Substitutions in a minibinder against toxin CcdB

The target is toxin CcdB from Sphingomonadaceae: MPQFDVHRLARSSGLVVDCQSDLLSHIDSRFVVPLVRRGEAPPPARRLNPSFTIEGEEYVMLTQTAAAVRRSELGPVVGSMAHRSLDITSAIDVLIGGV

The starting minibinder is: GKEKLKKAAKEVREAAEKSKTLEELVEKAKEIFEKYDLTVTEYKVPNPGNPGPVYILQFGPDNVSDDDDDDPTLVVTLSQDGDELTAVIVIVN

Here is the predicted structure of the unmutated complex.
């Protein structure tokens, strides 16, 4: 499972970005962050909540709602945010380190 | 500045330890913000790993601020994982 792939959840229409390091792909859990449509999200907090375009729709990364899910909860890959890896890791750093 | 936000955050964390339900915690958190004169907006979002709701209480009284670089945002995320109530609190500039 490549890091920063965007998955649809197996039992819903929700999207998550898989932030788990490729070095930890043997673990059954994945560290994921929800992507919520812009119109359904809180106002983005600076650096915490970057936005992405996925399949022509704007999504907000709700970093503060990050969760661990089992691999079986992840459905099909619908895209990759690897090209935005610095924005994603910076947002996670805000959550963890308060930078 | 941030001193007021830090005090509110501490009280919310304490409320999470004492509350029995997520709804009780959300109500206590709103009371705490009101005590500190912090006008918060509540958002209810889905939880990807759990069908239960996640509540986000967000204070940005300076969203229309005259001083953008000094106006921190308080983001309080309240959730339940099994029997455990969690408060994730972030102060961003």
């Amino acid at each position: 499972m490549p890091q920063f792939d965007v998955h649809r959840l197996a039992r819903s229409s929700g999207l998550v970005v898989d932030c788990q390091s490729d070095l930890l792909s043997h673990i059954d859990s994945r560290f994921v962050v929800p992507l919520v449509r812009r119109g359904e999200a809180p106002p983005p907090a600076r650096r915490l909540n970057p936005s992405f375009t996925i399949e022509g729709e704007e999504y907000v990364m709700l970093t503060q709602t990050a969760a661990a899910v089992r691999r079986s909860e992840l459905g099909p890959v619908v895209g990759s945010m690897a090209h935005r890896s610095l924005d994603i890791t910076s947002a996670i750093d805000v959550l963890i380190g308060g930078v | 500045g941030k001193e007021k936000l830090k005090k509110a955050a501490k009280e919310v964390r304490e409320a999470a330890e004492k509350s029995k339900t997520l709804e009780e915690l959300v109500e206590k958190a709103k009371e705490i913000f009101e005590k500190y004169d912090l006008t918060v907006t509540e958002y209810k979002v889905p939880n990807p790993g759990n069908p239960g709701p996640v509540y986000i209480l967000q204070f940005g009284p300076d969203n229309v601020s005259d001083d953008d670089d000094d106006d921190p945002t308080l983001v309080v995320t309240l959730s339940q994982d099994g029997d455990e109530l969690t408060a994730v609190i972030v102060i961003v500039n």

Every structure and every effect on binding described here is a computed prediction, not a measurement.

1. V90→F is evaluated against the starting design, our first incumbent, and the predicted effect on binding is strongly unfavorable. V90, on the binder's fourth strand, only grazes target L48, V94 and L95. That looks like room for a larger hydrophobic group, but with phenylalanine the binder can no longer be placed reliably on the target. The ring is probably too bulky, and valine stays.

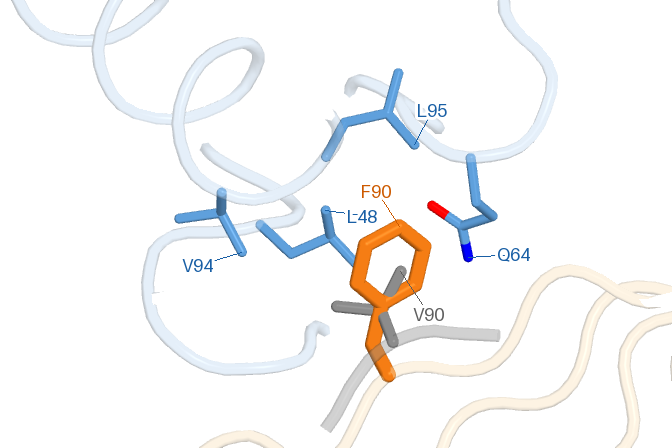
V90→F, with the old side chain in gray, the new one in orange, and target L48, Q64, V94 and L95 in blue. Dashes in these pictures mark polar contacts in a single prediction; some don't hold up in repeat predictions, and the text doesn't count them.

2. With V90→I/N93→S present, the binder's hold is predicted to loosen. The binder's terminal N93 lies lightly against target R46 and R47 in the incumbent, whereas this variant has no dependable placement. Even one extra carbon at position 90 may be unwelcome, though the serine could equally be responsible. Neither is kept.

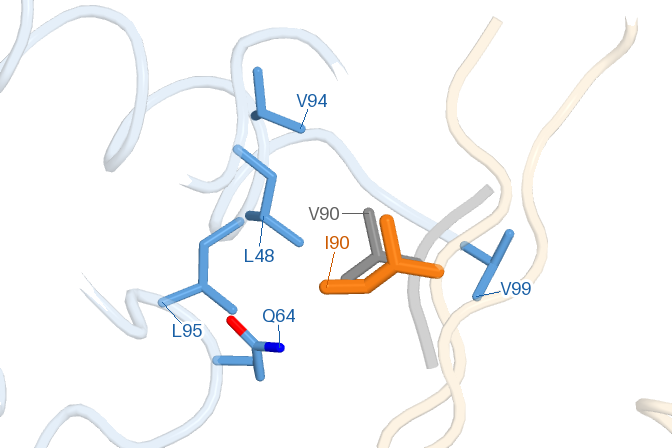
V90→I beside target L48, V94, L95 and V99.

3. Looking at Y43→L/T73→V, the computed verdict is unfavorable. Binder Y43, on the first strand, rests against target P42 and P43, while T73, on the third, just reaches target A45. Aromatic rings stack well on prolines, so losing the tyrosine is a plausible cost, but the new complex is too uncertain to confirm it. The incumbent stands.

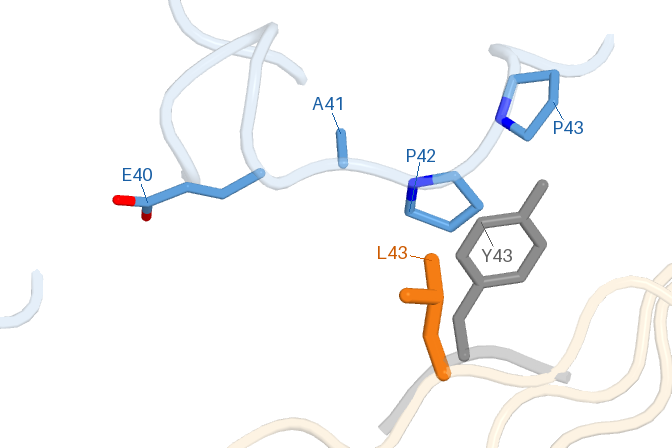
Y43→L beside target E40, A41, P42 and P43.

4. G1→S/D67→E comes out as probably indistinguishable from the incumbent in predicted binding. Both are binder loop positions with no persistent target contact before or after, which fits the lack of effect. The pair is not carried forward.

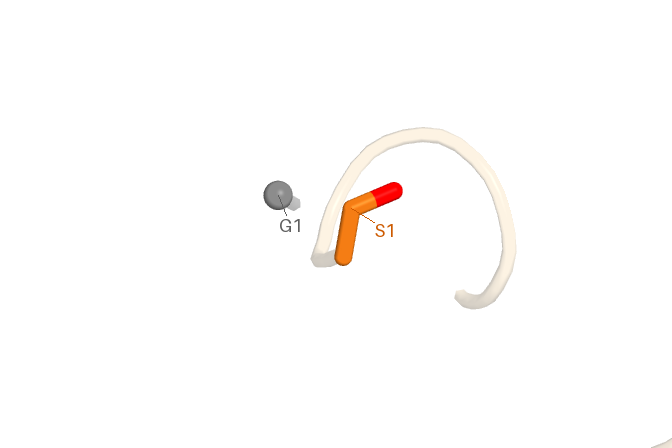
G1→S, with no target residue near enough to draw.

5. As far as predicted binding goes, N93→Q is neutral. The binder's last residue goes from brushing target R46 and R47 to making a backbone hydrogen bond with R46, and binder V92 settles against the same arginine. These additions bring no evident benefit, so asparagine stays.

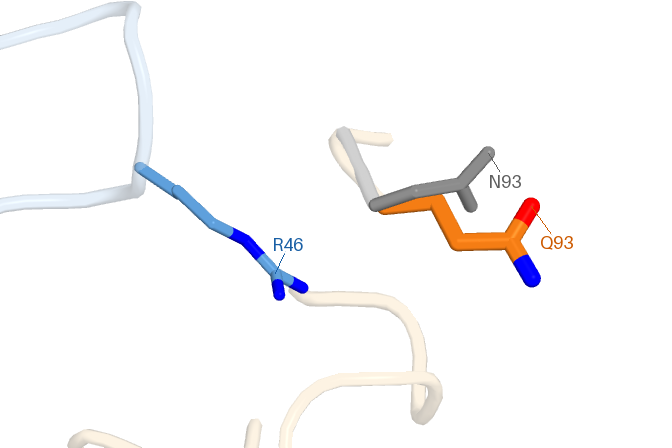
N93→Q next to target R46.

6. For V45→K/I56→V, the computed call is strongly unfavorable. In the incumbent, first-strand V45 sits against target L62, and second-strand I56 against target P42 and Q64. The variant finds no convincing placement and is dropped. Putting a charge beside a leucine and shortening a packed side chain could each undermine this largely nonpolar contact.

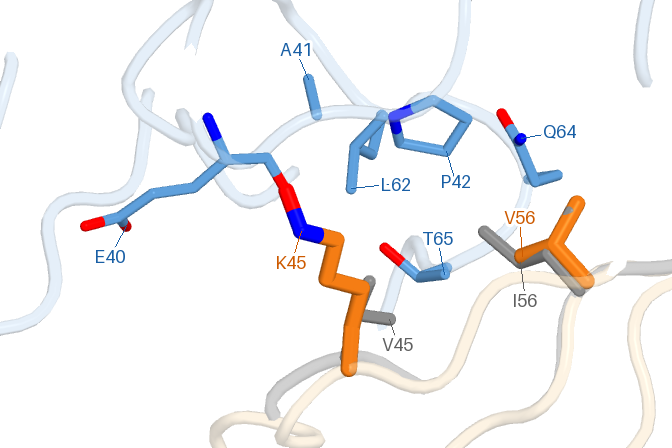
V45→K/I56→V with target P42, L62 and Q64.

7. Given P48→W/V75→M, the hold on the target is expected to loosen greatly. The binder's loop residue P48 lies on target P34, and its third-strand V75 meets target L48 and Q64. Both replacements are larger and may overfill these sites, although there is no trustworthy model of the new interface to inspect. Both are discarded.

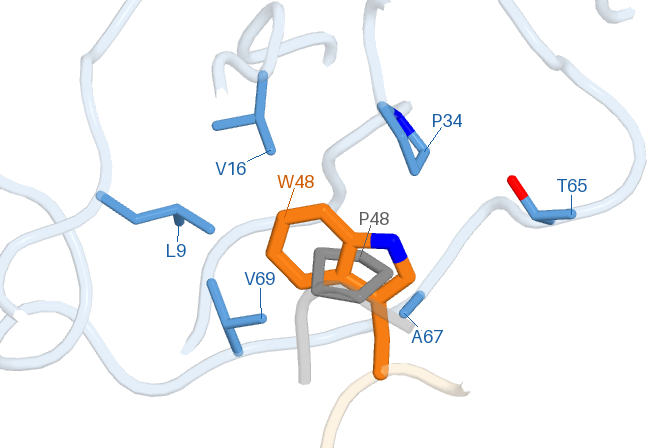
P48→W among target L9, V16, P34, A67 and V69.

8. Turning to A8→V/T73→I, the predicted verdict is favorable. Where binder T73 only skimmed target A45, isoleucine packs against both A45 and R46. Target R46 also gains a backbone hydrogen bond from binder D71 and a contact with binder V92. Position 8, in the binder's first helix, has no lasting target contact either way, so the larger nonpolar surface at 73 is the likelier explanation, though it is not tested alone. This variant becomes the incumbent.

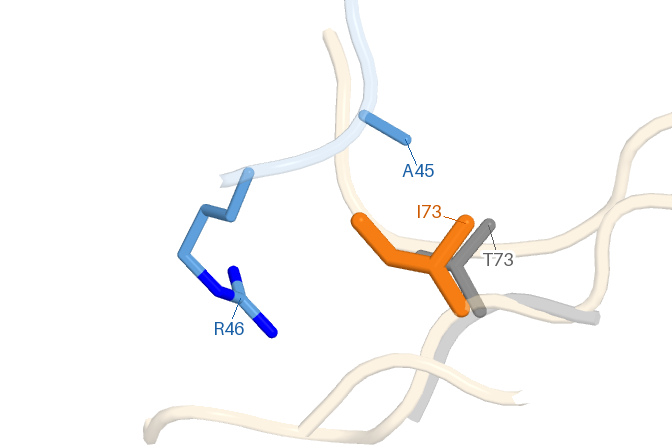
T73→I beside target A45 and R46.

9. V92→A registers as probably much looser than the incumbent in the prediction. The binder's fourth-strand V92 leans on target R46, and trimming it to alanine leaves no reliable bound arrangement. The valine's branched side chain seems to matter, whether for packing or for supporting the strand, and it is retained.

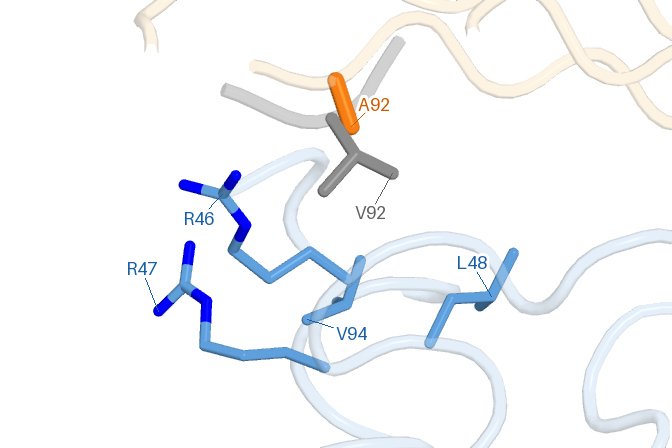
V92→A with target R46, R47, L48 and V94.

10. For modelled binding, D62→E/D69→P is beneficial. Both are binder loop positions: E62 touches target P43 more lightly than the aspartate did, while P69 just reaches target R46, a new contact for that position. The clearer gains are indirect, as binder D67 forms a salt bridge and binder D68 a backbone hydrogen bond with R46. Proline may steer this acidic loop toward the arginine, but the two substitutions cannot be separated. Both pass into the new incumbent.

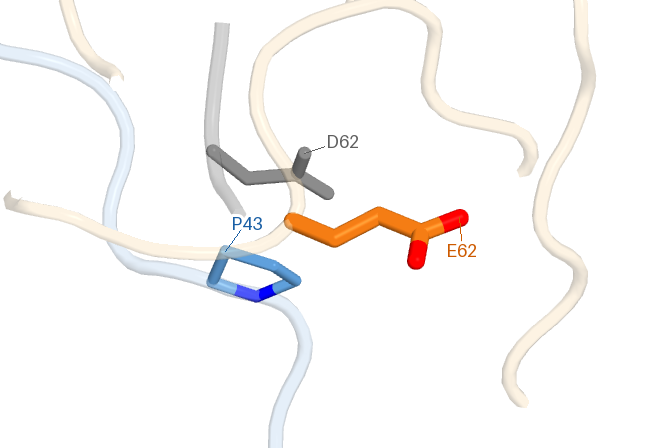
D62→E near target P43, with the old binder superimposed on the new pose.

11. D67→W/N93→W is assessed, and the prediction is unfavorable. Binder W67 still lies against target R46 but cannot form the salt bridge, and W93 keeps a backbone hydrogen bond to target R47 while losing the one to R46. Binder D68 and D71 also lose their bonds to R46, and I73 its packing there. The bulky rings apparently disturb the arrangement around this arginine, and neither is adopted.

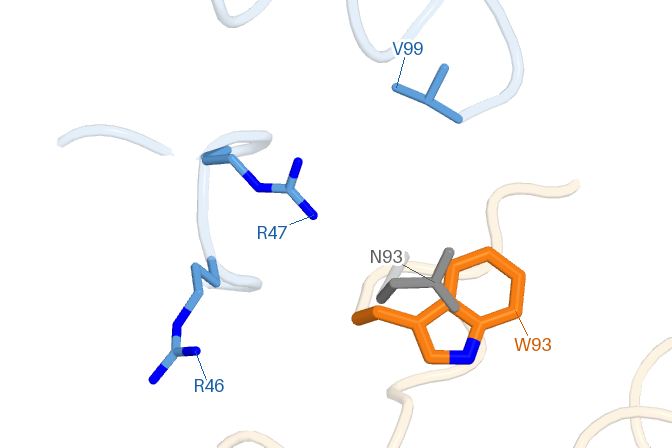
N93→W near target R46, R47 and V99.

12. With Y43→H/I56→L in place, the modelled grip weakens sharply. Both binder positions keep target P42, but 43 lets go of target P43 and 56 of target Q64. Binder P48 also leaves target V16, and binder D67 and D68 lose their bonds to target R46. A smaller ring and different branching may seat the sheet less well, with effects reaching the loops. The incumbent remains.

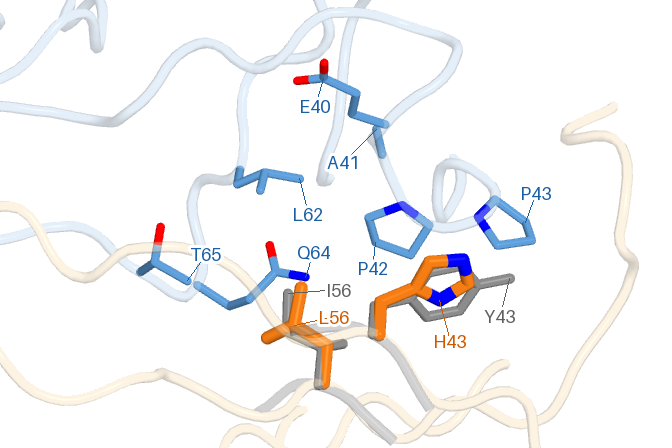
Y43→H/I56→L with target P42, P43, L62 and Q64.

13. Looking at T77→N, the predicted verdict is unfavorable. On the binder's third strand, asparagine preserves threonine's packing against target Q64 and adds hydrogen bonds to the Q64 backbone and target T65. Elsewhere, however, binder P48 loses target V16, I56 loses Q64, and the salt bridge from binder D67 breaks. The new bonds presumably fail to repay those losses and the cost of burying an amide, so threonine stays.

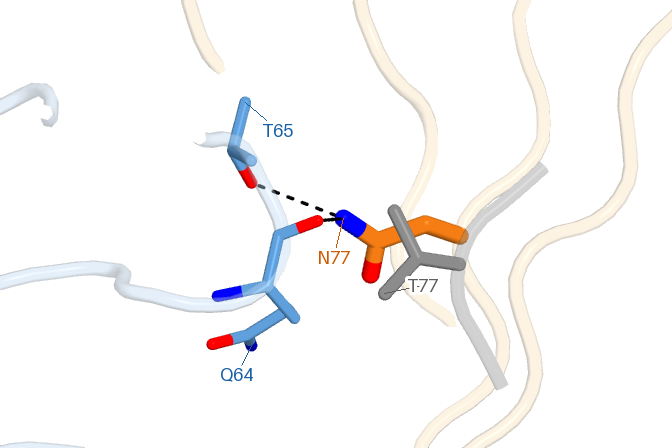
T77→N beside target Q64 and T65.

14. I73→V/V88→L is flagged as probably looser in computed binding. Fourth-strand L88 turns a glancing contact with target Q64 and L95 into real packing, but binder V73 now scarcely reaches target A45 and R46, and binder D67 loses its salt bridge. The retreat from R46 may outweigh the gain at 88. The pair is set aside.

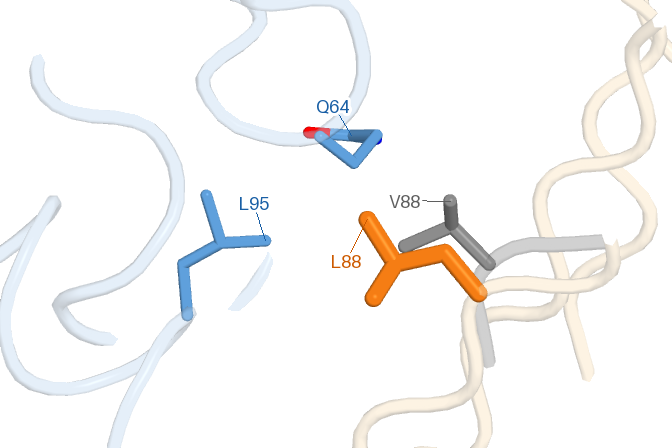
V88→L beside target Q64 and L95.

15. As far as predicted binding goes, G49→F is beneficial. The binder's loop glycine only skims target A67, A68 and V69, whereas phenylalanine nestles among target L9, V16, V32, P34, A67 and V69. Binder V92 also gains target V94, although binder V45, P48 and I56 give up target L62, V16 and Q64, respectively. Covering this hydrophobic patch with a ring seems worth the trade, and the variant becomes the incumbent.

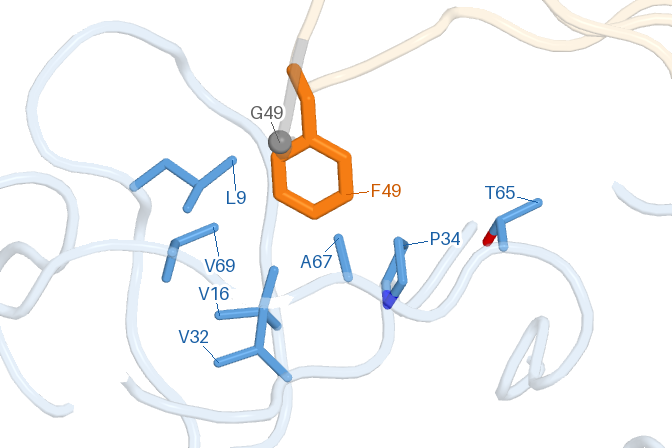
G49→F among target L9, V16, V32, P34, A67 and V69.

16. On evaluating D67→Y/V90→Y, the computed call is strongly unfavorable. Binder D67 has no stable contact in this incumbent, and tyrosine there hydrogen-bonds to the backbone of target G98. Binder Y90 meets target L95 in place of L48. The whole binder shifts, losing the contacts of its I56, Q58 and D71 with target P42, P43 and R46, and new packing by its V45 and I56 does not appear to compensate. As in variant 1, a ring at 90 is probably too large. The incumbent is unchanged.

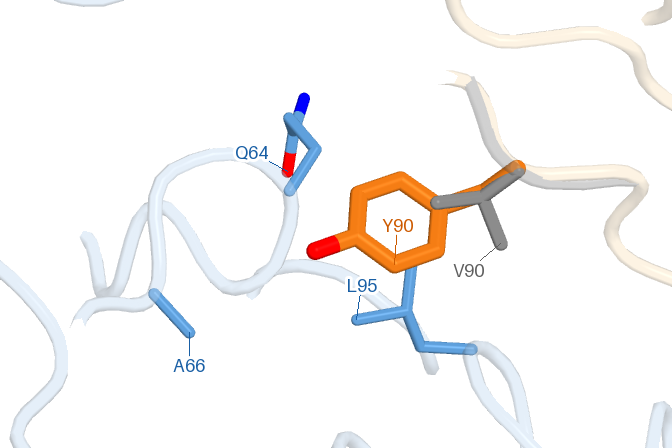
V90→Y near target Q64, A66 and L95, with the old binder superimposed on the new pose.

17. With Y43→T/F49→T, the binder's hold is expected to stay about the same. Binder T43 keeps target P42 but not P43, and T49 only brushes target A67, A68 and V69. Binder V90 and V92 lose packing too. In return, binder T41 picks up target P43, V45 regains target L62, and N93 makes a backbone hydrogen bond to target R47. These gains may compensate, but the contacts do not readily explain why losing both rings costs so little. The incumbent is kept.

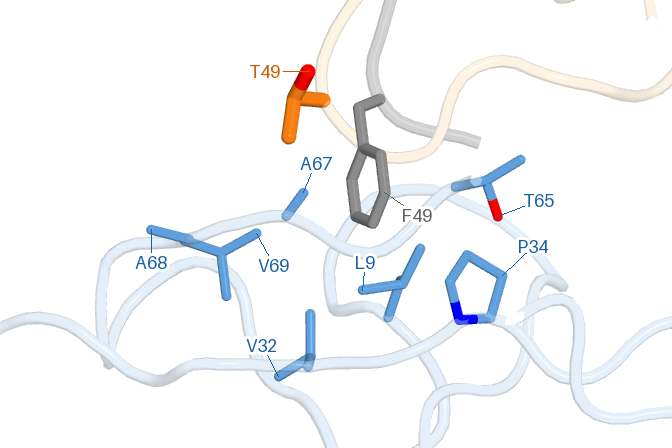
F49→T among target L9, V32, P34, A67, A68 and V69.

18. D68→Y/T77→L comes out as probably far looser in the prediction. Binder Y68 presses more closely on target R46 than the aspartate did, and L77 reaches target T65 as well as Q64. Yet the binder moves, gaining contacts through its V45 and P46 while its I56, Q58 and D71 lose the same partners as in variant 16. Either larger side chain could be pushing it out of register, and neither is kept.

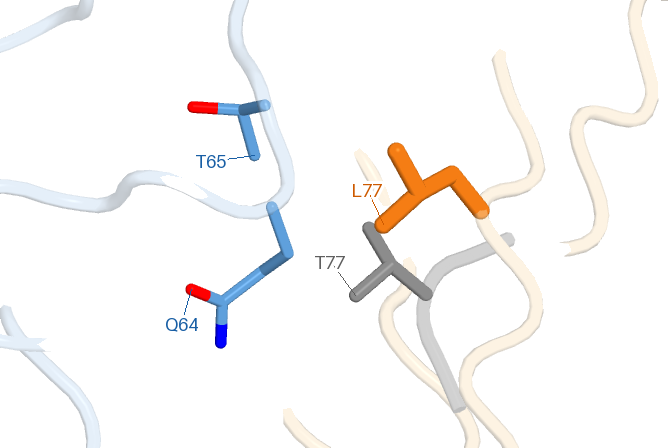
T77→L beside target Q64 and T65.

The best design is variant 15, which carries A8→V/G49→F/D62→E/D69→P/T73→I. It is predicted to bind far better than the start, and its interface is modelled with confidence.

Its sequence is: GKEKLKKVAKEVREAAEKSKTLEELVEKAKEIFEKYDLTVTEYKVPNPFNPGPVYILQFGPENVSDDDPDDPILVVTLSQDGDELTAVIVIVN

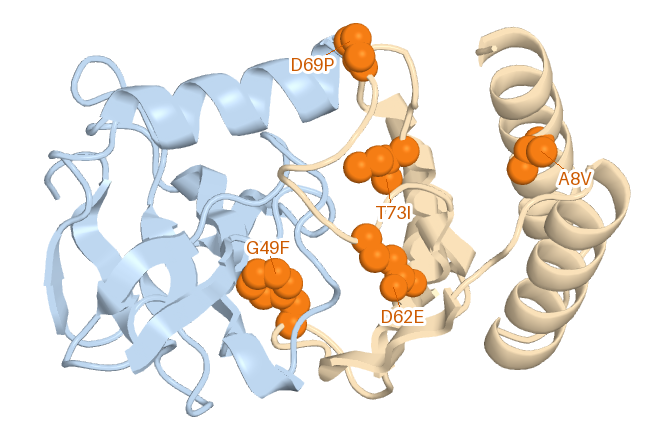
The final complex, with the target in pale blue, the binder in pale orange and the substituted side chains as orange spheres.

Against this target, the predictions favor a binder sheet of compact, β-branched side chains: I56 on target P42, I73 on target A45 and R46, V75 and T77 at target Q64, and V75, V90 and V92 around target L48. They favor phenylalanine over glycine at binder position 49, facing the hydrophobic patch around target V16, V32 and P34. Binder Y43 covers target P42 and P43, though threonines at 43 and 49 together do about as well, so neither ring appears indispensable. Hydrogen bonds involving backbone atoms complete the interface, from binder Q58 to target P43 and from binder D71 and N93 to target R46.

The predictions argue against a ring at binder position 90, alanine at 92 and asparagine at 77. On the weaker evidence of paired substitutions, they also discourage lysine at 45, replacing I56, valine at 73, and more bulk at 48, 75 or 77. Above all, they disfavor a new local contact that comes at the expense of the binder's fit along target P42 to R46.